Q: The target is [Ribosomal protein bS18]-alanine N-acetyltransferase from Syntrophotalea.

Target sequence: MADFPSGSFTVRTMTADDLAKIVELEGRCHITPWSAQLFEEELSRAYSTIDILWQADRLVGYICFWQVCDELHILNVAVDRAFRRRGLGRVLVEHVLQHGRAGGCDRAFLEVRTGNRGAIALYDSLGFEVIGRRVKYYPDGEDALVMERKILHS

Starting minibinder: MEELIIELISLSIYISAISYLYDNGIYDKELAEEAQEEAKNKLTELKAKVLNVEANPDIAREIRIMILFLKQEIKNLEKKIKKEQ

Computed backbone of the complex, before any changes:
């Protein structure tokens, strides 16, 4: 798709060949990382997309999302710690929101750890609002906030 | 949680039944529209239950998938009923 202005970043959709690299990144980014099996399950789902952010041949980050009917669901977002504080998380989420708008989605949803203040602030700045809370949602017992954003077409 | 899954399966069966009865002329357009609206209302109710249910991510993901595909099936049914004027 598009290169980013500040560097040689590119986005492309994950293939099975990327599995080892994405699992390695996931293990470094999240307290309760997705397993290889979970990534494989997402690859097998026609409504699921994993887009990878690359700098040359280096996997820098990714975003996993679903698009079904008029709804967009963001399931997981990761950016390599070496590339954080550069706005790449925002770029990935905006990329997916634009994709959903082009595809006719009316709303976007996500879950985020209640303790992840940085991610919550990012999603809030992108127009997401809290609509619910899932008790003990994550494997370690942490709650999730459920956030929603309307996608307007005009 | 198990009750929610059972309700989702029951709704799936109901939507399929509406489609079958309409395709075979057993339901007229008005009756099919009424039944389809009932299915929409039930799905809205079940979606609200998912927001506040304690569930691990794997189970919640599967329930979300079921709800999304039910929404699509209800829309497909709506389009079918409207096209057969």
């Amino acid at each position: 798709m598009a290169d980013f202005p500040s560097g040689s970043f590119t986005v492309r959709t994950m293939t099975a060949d990327d599995l080892a690299k994405i699992v390695e990144l996931e293990g470094r980014c999240h307290i309760t990382p997705w397993s290889a099996q979970l990534f494989e399950e997402e690859l097998s789902r026609a409504y699921s997309t994993i887009d990878i952010l690359w700098q040359a041949d280096r996997l820098v980050g990714y975003i996993c999302f679903w698009q079904v009917c008029d709804e967009l669901h963001i399931l997981n977002v990761a950016v390599d710690r070496a590339f954080r504080r550069r706005g790449l998380g925002r770029v990935l989420v905006e990329h997916v929101l634009q994709h959903g708008r082009a595809g006719g989605c009316d709303r976007a949803f996500l879950e985020v750890r209640t303790g992840n203040r940085g991610a919550i602030a990012l999603y809030d700045s992108l127009g997401f609002e809290v609509i619910g809370r899932r008790v003990k949602y994550y494997p370690d017992g942490e709650d999730a906030l459920v956030m929603e954003r309307k996608i307007l077409h005009s | 949680m198990e009750e929610l899954i059972i309700e989702l399966i029951s709704l799936s069966i109901y939507i399929s039944a509406i489609s079958y009865l309409y395709d075979n002329g057993i339901y007229d357009k008005e009756l099919a529209e009424e039944a389809q609206e009932e299915a929409k209302n039930k799905l809205t109710e079940l979606k609200a239950k998912v927001l506040n249910v304690e569930a691990n991510p794997d189970i919640a993901r599967e329930i979300r998938i079921m709800i999304l595909f039910l929404k699509q099936e209800i829309k497909n049914l709506e389009k079918k009923i409207k096209k057969e004027q």

A: All structures here are computer models, and the effects on binding are predicted from them, not measured.

Q: The first candidate is P57F. In the binder's third helix, Pro57 rests against the target's Tyr137. What happens?

A: Predicted affinity increases greatly, and the edit is kept. Phe57 contacts target Trp34, Leu38 and Tyr137 and forms a backbone hydrogen bond with Tyr137. Binder Arg61 also gains salt bridges to target Glu41 and Glu42. The ring probably fills a hydrophobic patch that proline cannot span.

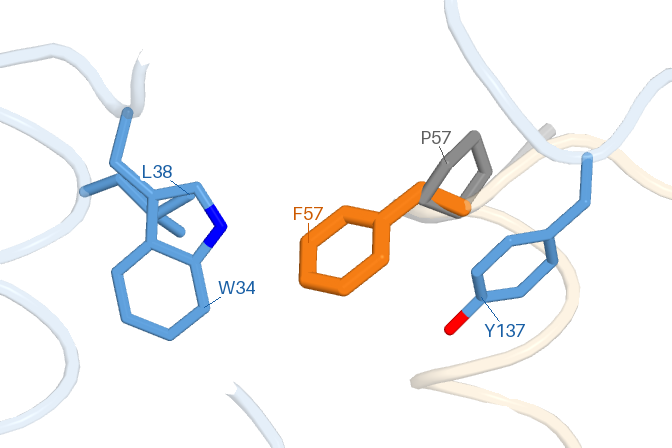
P57F, with the old side chain in gray, the new one in orange, and target Trp34, Leu38 and Tyr137 in blue. These views use one predicted model apiece and draw its polar contacts as dashes; a bond that most other predictions lack is treated as absent in the text.

Q: What about R64Q? In the same helix, Arg64 lies against target Trp66 and His73, pairs with Glu111, hydrogen-bonds to Tyr137 and sits near the like-charged Arg134.

A: Predicted affinity is about the same, so Arg64 stays. Glutamine retains only the Trp66 and His73 contacts. Relief from charge repulsion may offset the lost polar bonds.

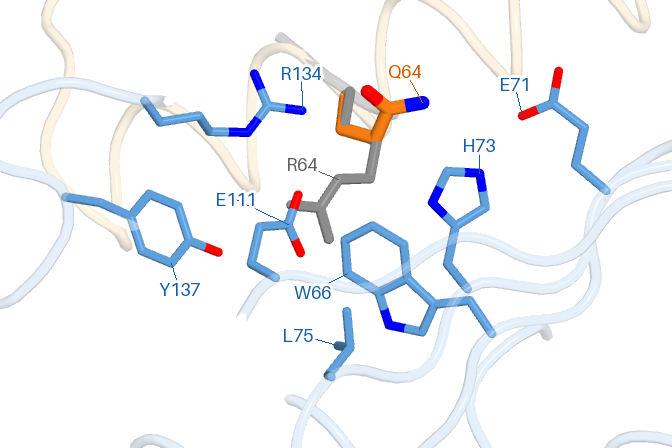
R64Q beside target Trp66, His73, Glu111, Arg134 and Tyr137.

Q: Lys47, in the binder's second helix, forms a salt bridge with target Glu71. How does K47R fare?

A: It is a better predicted binder and becomes the best design so far. Arginine makes the same bridge, perhaps with better reach or geometry. The contacts alone do not explain the gain, since polar bonds to target Lys136 and Tyr137 disappear elsewhere.

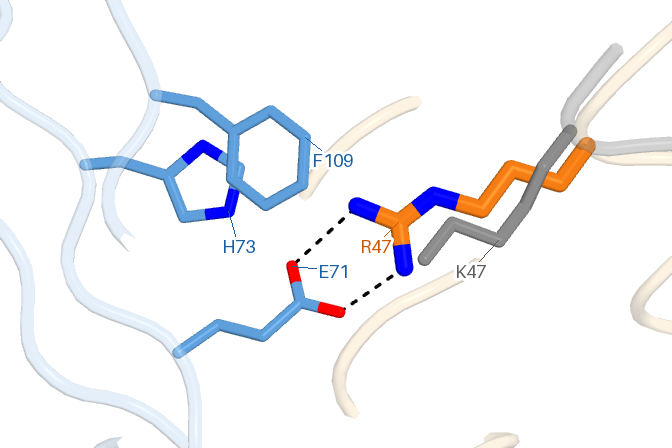
K47R near target Glu71, His73 and Phe109.

Q: Ala55, in the binder's loop, only grazes target Val135 and Tyr137. What does A55M do?

A: Predicted affinity increases, and Met55 is carried forward. Both it and binder Val53 gain backbone hydrogen bonds to target Val135. The benefit may therefore come from how the loop settles rather than from direct side-chain contact.

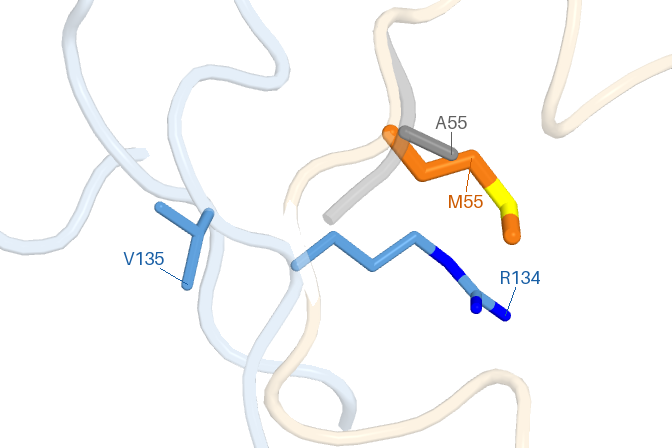
A55M alongside target Arg134 and Val135.

Q: And M55D, replacing that methionine whose backbone bonds to target Val135?

A: This is a far poorer predicted binder, and Met55 stays. Aspartate gains a salt bridge to target Arg134, but the hydrogen bonds from binder positions 52, 53 and 55 to the backbone of target Arg133 and Val135 vanish. A new charge pair apparently cannot make up for that backbone pairing.

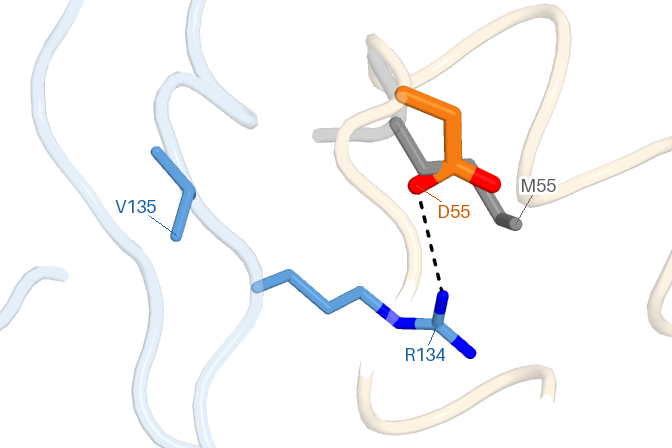
M55D alongside target Arg134 and Val135.

Q: Ile65, in the binder's third helix, contacts target Tyr47, Trp66 and Val68. What comes of I65F?

A: The candidate is comparable by the score and is not kept. Phenylalanine meets Tyr47 and Trp66 but loses Val68, so the larger ring seems to add nothing useful.

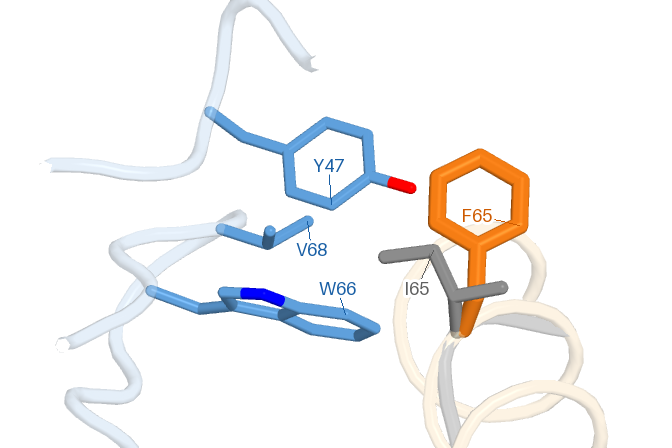
I65F with target Tyr47, Trp66 and Val68.

Q: Consider M55N/N56D/R61E. Binder Met55 bonds to target Val135, and its loop neighbour Asn56 brushes target Lys136 and Tyr137. Binder Arg61 pairs with target Glu41 and Glu42, touches Trp66 and Leu75, and lies near Arg45.

A: Predicted affinity decreases sharply, and the edits are dropped. The binder cannot be placed reliably, so its contacts are unknown. Glu61 might be repelled by the target's glutamates, but the loop edits could matter as much.

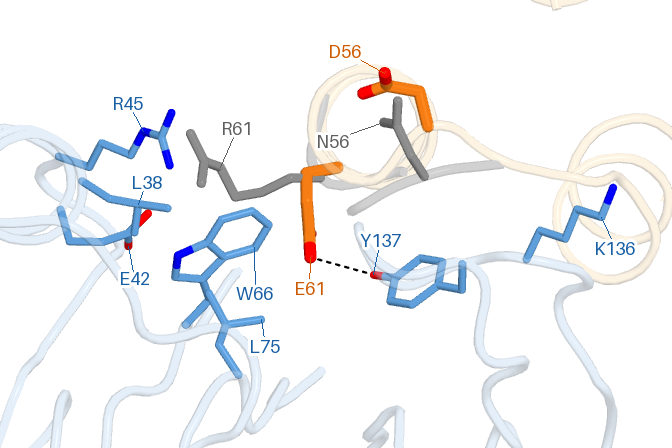
R61E and N56D with target Glu42, Arg45, Trp66, Lys136 and Tyr137.

Q: What does the reversal F57P do, with binder Phe57 spanning target Trp34, Leu38 and Tyr137?

A: It is inferior by the score, so Phe57 remains. Proline reaches only Tyr137, and binder Asn52 and Val53 lose their bonds to the target's backbone. The ring may help seat the adjoining loop too.

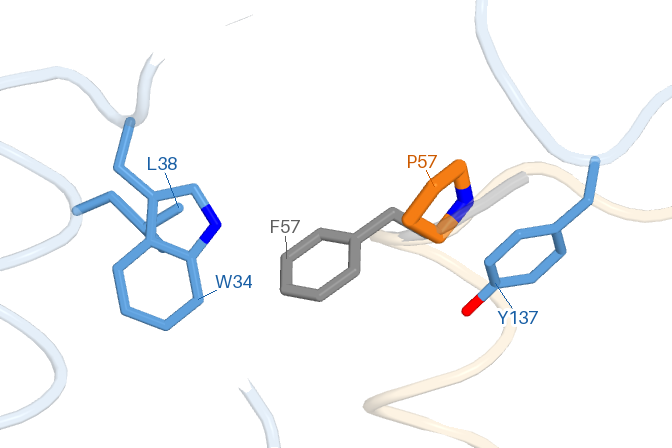
F57P beside target Trp34, Leu38 and Tyr137.

Q: How about R64F, where binder Arg64 touches target Trp66 and His73 and pairs with Glu111?

A: Predicted affinity decreases, and the edit is set aside. Phenylalanine lies against target Glu111 and Arg134, without the salt bridge or the Trp66 and His73 contacts that glutamine preserves. A rigid nonpolar ring probably suits those charged neighbours poorly.

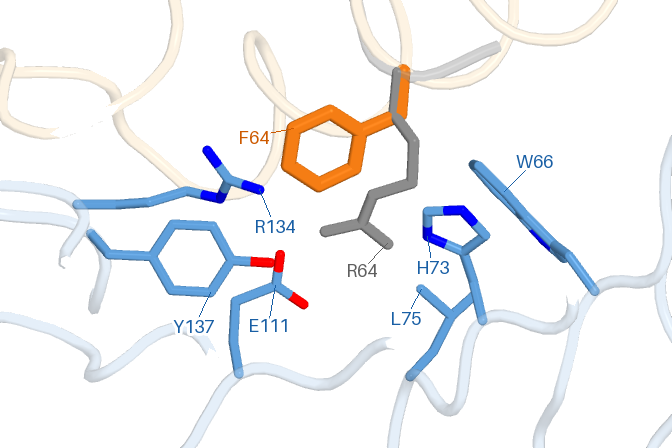
R64F among target Trp66, His73, Glu111 and Arg134.

Q: F57V puts valine in place of the binder's ring at target Trp34, Leu38 and Tyr137. What follows?

A: It is a poorer predicted binder and is not adopted. Valine keeps the contact and backbone bond with Tyr137 but misses Trp34 and Leu38. As with proline, a small nonpolar side chain seems too short to cover the patch.

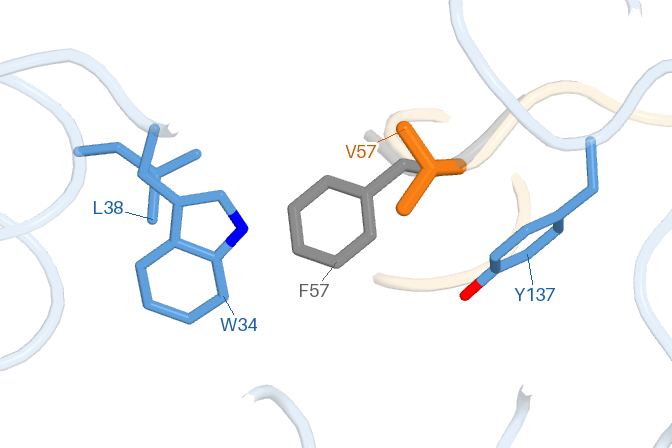
F57V beside target Trp34, Leu38 and Tyr137.

Q: Leu68, in the binder's third helix, nestles against target Val68, Glu71 and His73. What is the effect of L68A?

A: Predicted affinity decreases, so leucine stays. Alanine still meets Val68 and Glu71 but not His73, and binder Ile65 loses its contact with target Val68. Trimming the side chain likely loosens the helix's fit.

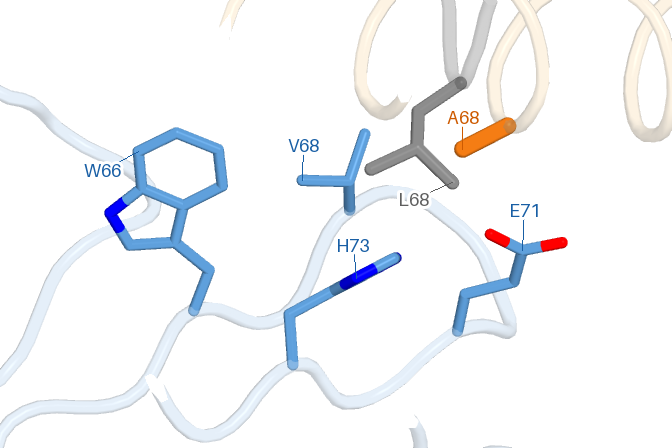
L68A with target Trp66, Val68, Glu71 and His73.

Q: Take N52Y/R61I/Q72M. In the binder's loop, Asn52 hydrogen-bonds to the backbone of target Arg133. In its third helix, Arg61 pairs with target Glu41 and Glu42, while Gln72 touches target Cys69.

A: The candidate is far inferior by the score and is discarded. Tyr52 finds no lasting contact, Ile61 retains only target Trp66, and Met72 skims target Cys69. Binder Val53 also loses its backbone bond. A dislodged loop is a plausible cause, though no edit is isolated.

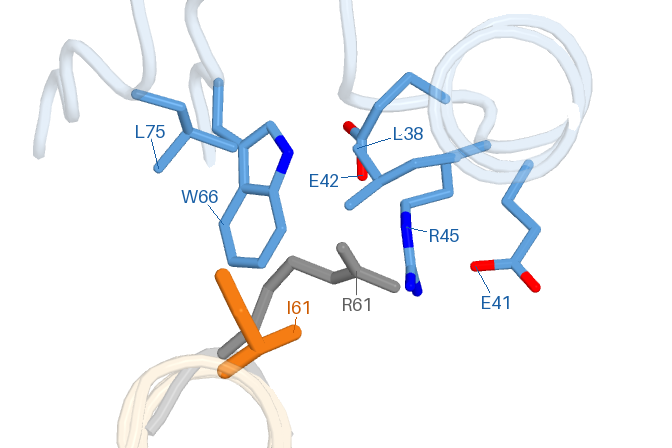
R61I near target Glu41, Glu42, Arg45 and Trp66.

Q: What about R61G alone, removing the binder side chain that meets target Glu41, Glu42, Trp66 and Leu75?

A: Predicted affinity is essentially unchanged, and Arg61 stays. Glycine has only a faint contact with Trp66. The salt bridges seem to bring little net benefit, perhaps because arginine also sits near the target's positive Arg45.

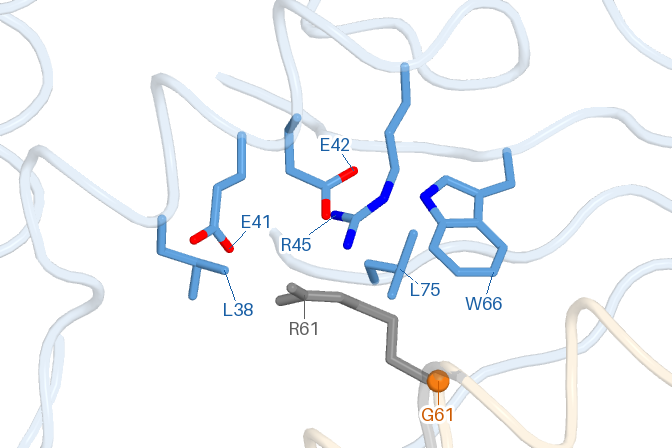
R61G near target Glu41, Glu42, Arg45 and Trp66.

Q: R47F/M55D/L68S changes the binder residues that, respectively, pair with target Glu71, bond to Val135, and contact Val68, Glu71 and His73. How does it do?

A: It is a much poorer predicted binder and is dropped. No dependable bound arrangement emerges. M55D is very costly alone, and losing the charge at 47 and the bulk at 68 may add to that.

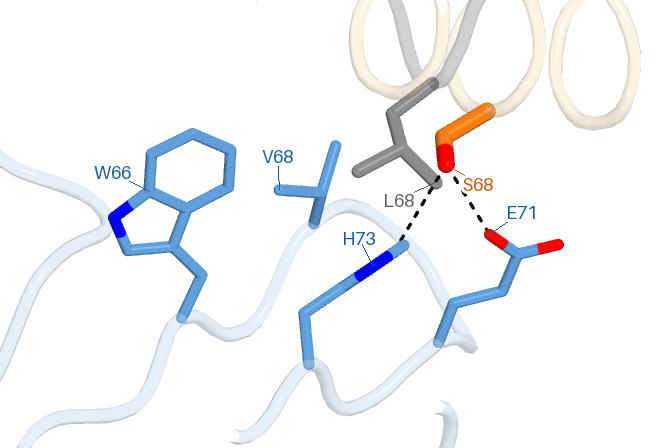
L68S with target Trp66, Val68, Glu71 and His73.

Q: Val53, in the binder's loop, shares a backbone hydrogen bond with target Val135. What does V53M change?

A: It is about level by the score, so valine remains. Methionine only brushes target Arg134 and Val135, and binder Asn52 also loses a backbone bond. New contacts, including a salt bridge from binder Glu54 to target Lys136, may compensate.

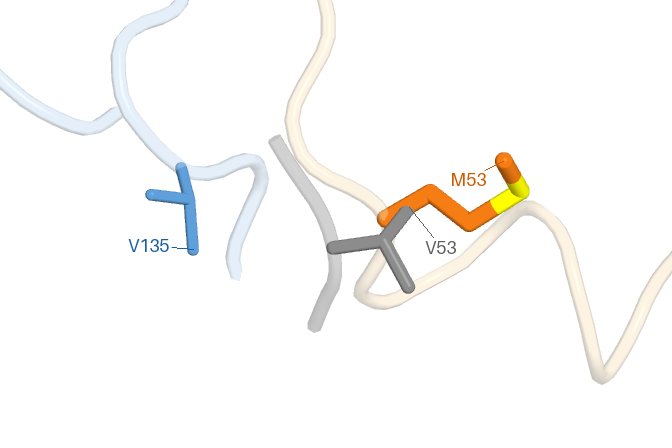
V53M next to target Val135.

Q: And L51Y? Leu51, in the same loop, leans on target Ile131 and Val146.

A: Predicted affinity holds steady, and the edit is not kept. Tyrosine preserves both contacts and adds target Gly132, suggesting room for a ring but no need for one.

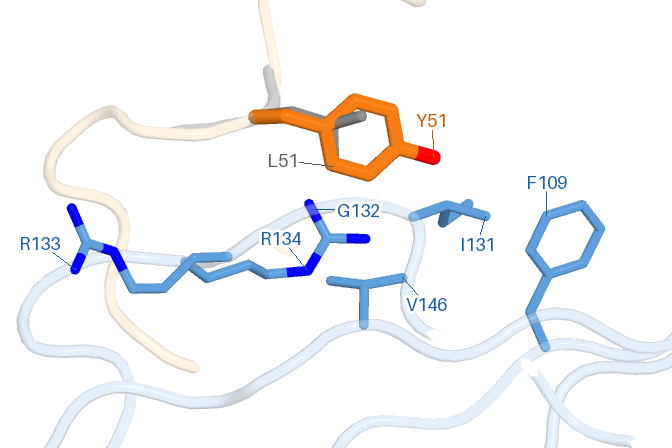
L51Y beside target Ile131, Gly132 and Val146.

Q: What of E54Y/R64K/I65F? Binder Glu54, in the loop, touches target Val135 and Lys136. Binder Arg64 meets target Trp66, His73 and Glu111, and binder Ile65 meets target Tyr47, Trp66 and Val68.

A: It is a similar predicted binder, so the best design so far stands. Tyr54 keeps target Lys136, Lys64 keeps target His73 and the Glu111 bridge, and Phe65 keeps target Tyr47 and Trp66. Enough of the interface apparently survives, though opposing effects could be hidden.

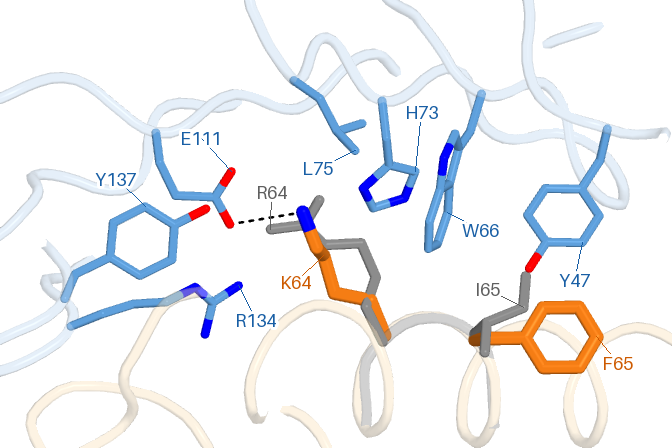
R64K and I65F among target Tyr47, Trp66, His73 and Glu111.

Q: Binder Arg47 has its salt bridge to target Glu71. What happens with R47H?

A: Predicted affinity decreases steeply, and arginine stays. Histidine makes no persistent contact with the target. Being shorter and mostly uncharged, it probably cannot sustain the pairing that lysine and arginine both provide.

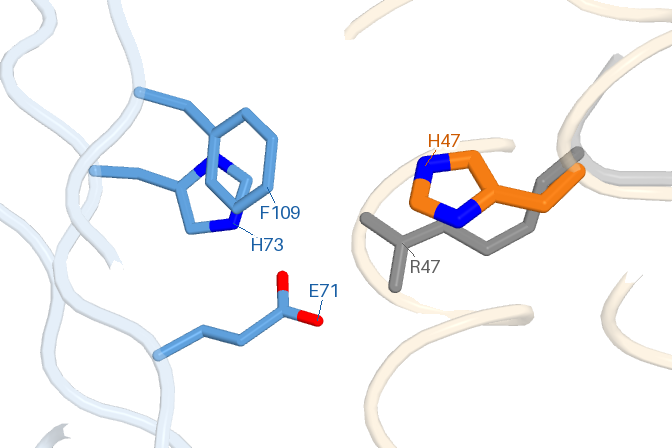
R47H near target Glu71, His73 and Phe109.

Q: How does Y14L/R64M/I65T fare? Tyr14, in the binder's first helix, has no regular target contact. Binder Arg64 meets target Trp66, His73 and Glu111 near Arg134, and binder Ile65 contacts target Tyr47, Trp66 and Val68.

A: It is superior by the score, and all three edits are kept. Leu14 stays off the interface, Met64 lightly touches target Trp66, His73 and Arg134, and Thr65 hydrogen-bonds to target Tyr47. Binder Leu68 also gains contact with target Trp66. The new bond or reduced repulsion from Arg134 may help, but no single edit can be credited.

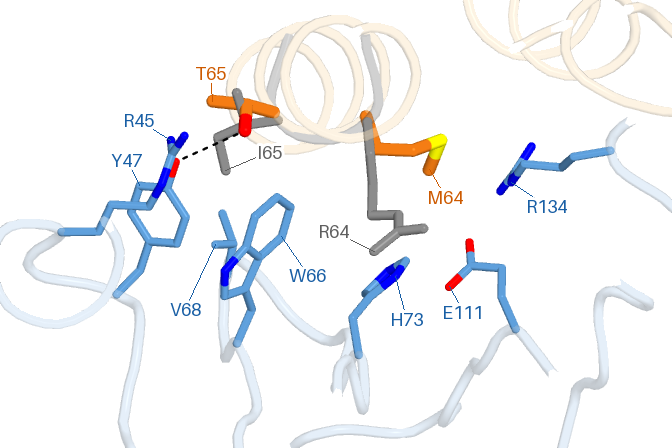
R64M and I65T among target Tyr47, Trp66, His73, Glu111 and Arg134.

Q: Which design is best overall?

A: The one carrying Y14L/K47R/A55M/P57F/R64M/I65T. It is a far better predicted binder than the starting design, and its interface is modelled with confidence.

Final sequence: MEELIIELISLSILISAISYLYDNGIYDKELAEEAQEEAKNKLTELRAKVLNVEMNFDIAREIMTMILFLKQEIKNLEKKIKKEQ

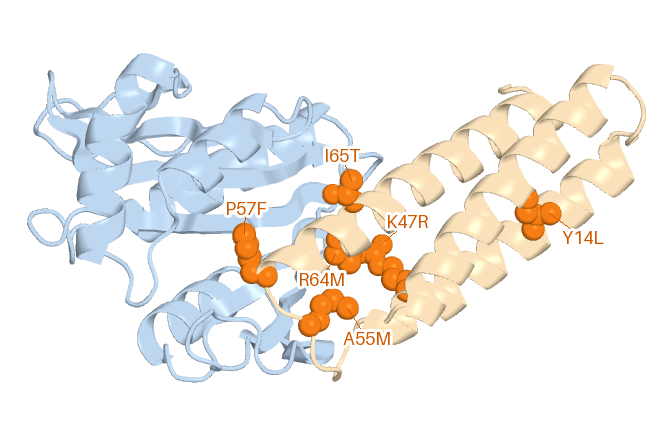
The whole final complex, with the target in pale blue, the binder in pale orange and side chains that differ from the start as orange spheres.

Q: What does this target want from a binder?

A: The predictions favor three anchors on the binder. Position 57 does best with a large aromatic side chain across target Trp34, Leu38 and Tyr137. Position 47 calls for a long positive side chain, preferably arginine, facing target Glu71. Position 68 benefits from leucine's nonpolar bulk against target Trp66, Val68 and His73. They also favor a loop at positions 52 to 55 that pairs with the backbone of target Arg133 and Val135, with methionine at 55.

Binder positions 51, 53, 61, 64 and 65 each tolerate some change, and Met64 with Thr65 is favored as part of a combination. Binder Lys71 and Lys75 form modelled salt bridges with target Asp70, but their importance is untested.

The predictions argue against small residues at 57 or 68, histidine at 47, aspartate at 55 and phenylalanine at 64. They also favor judging each salt bridge in its setting: the one at 47 appears crucial, while those at 61 and 64 can go with little change in predicted affinity.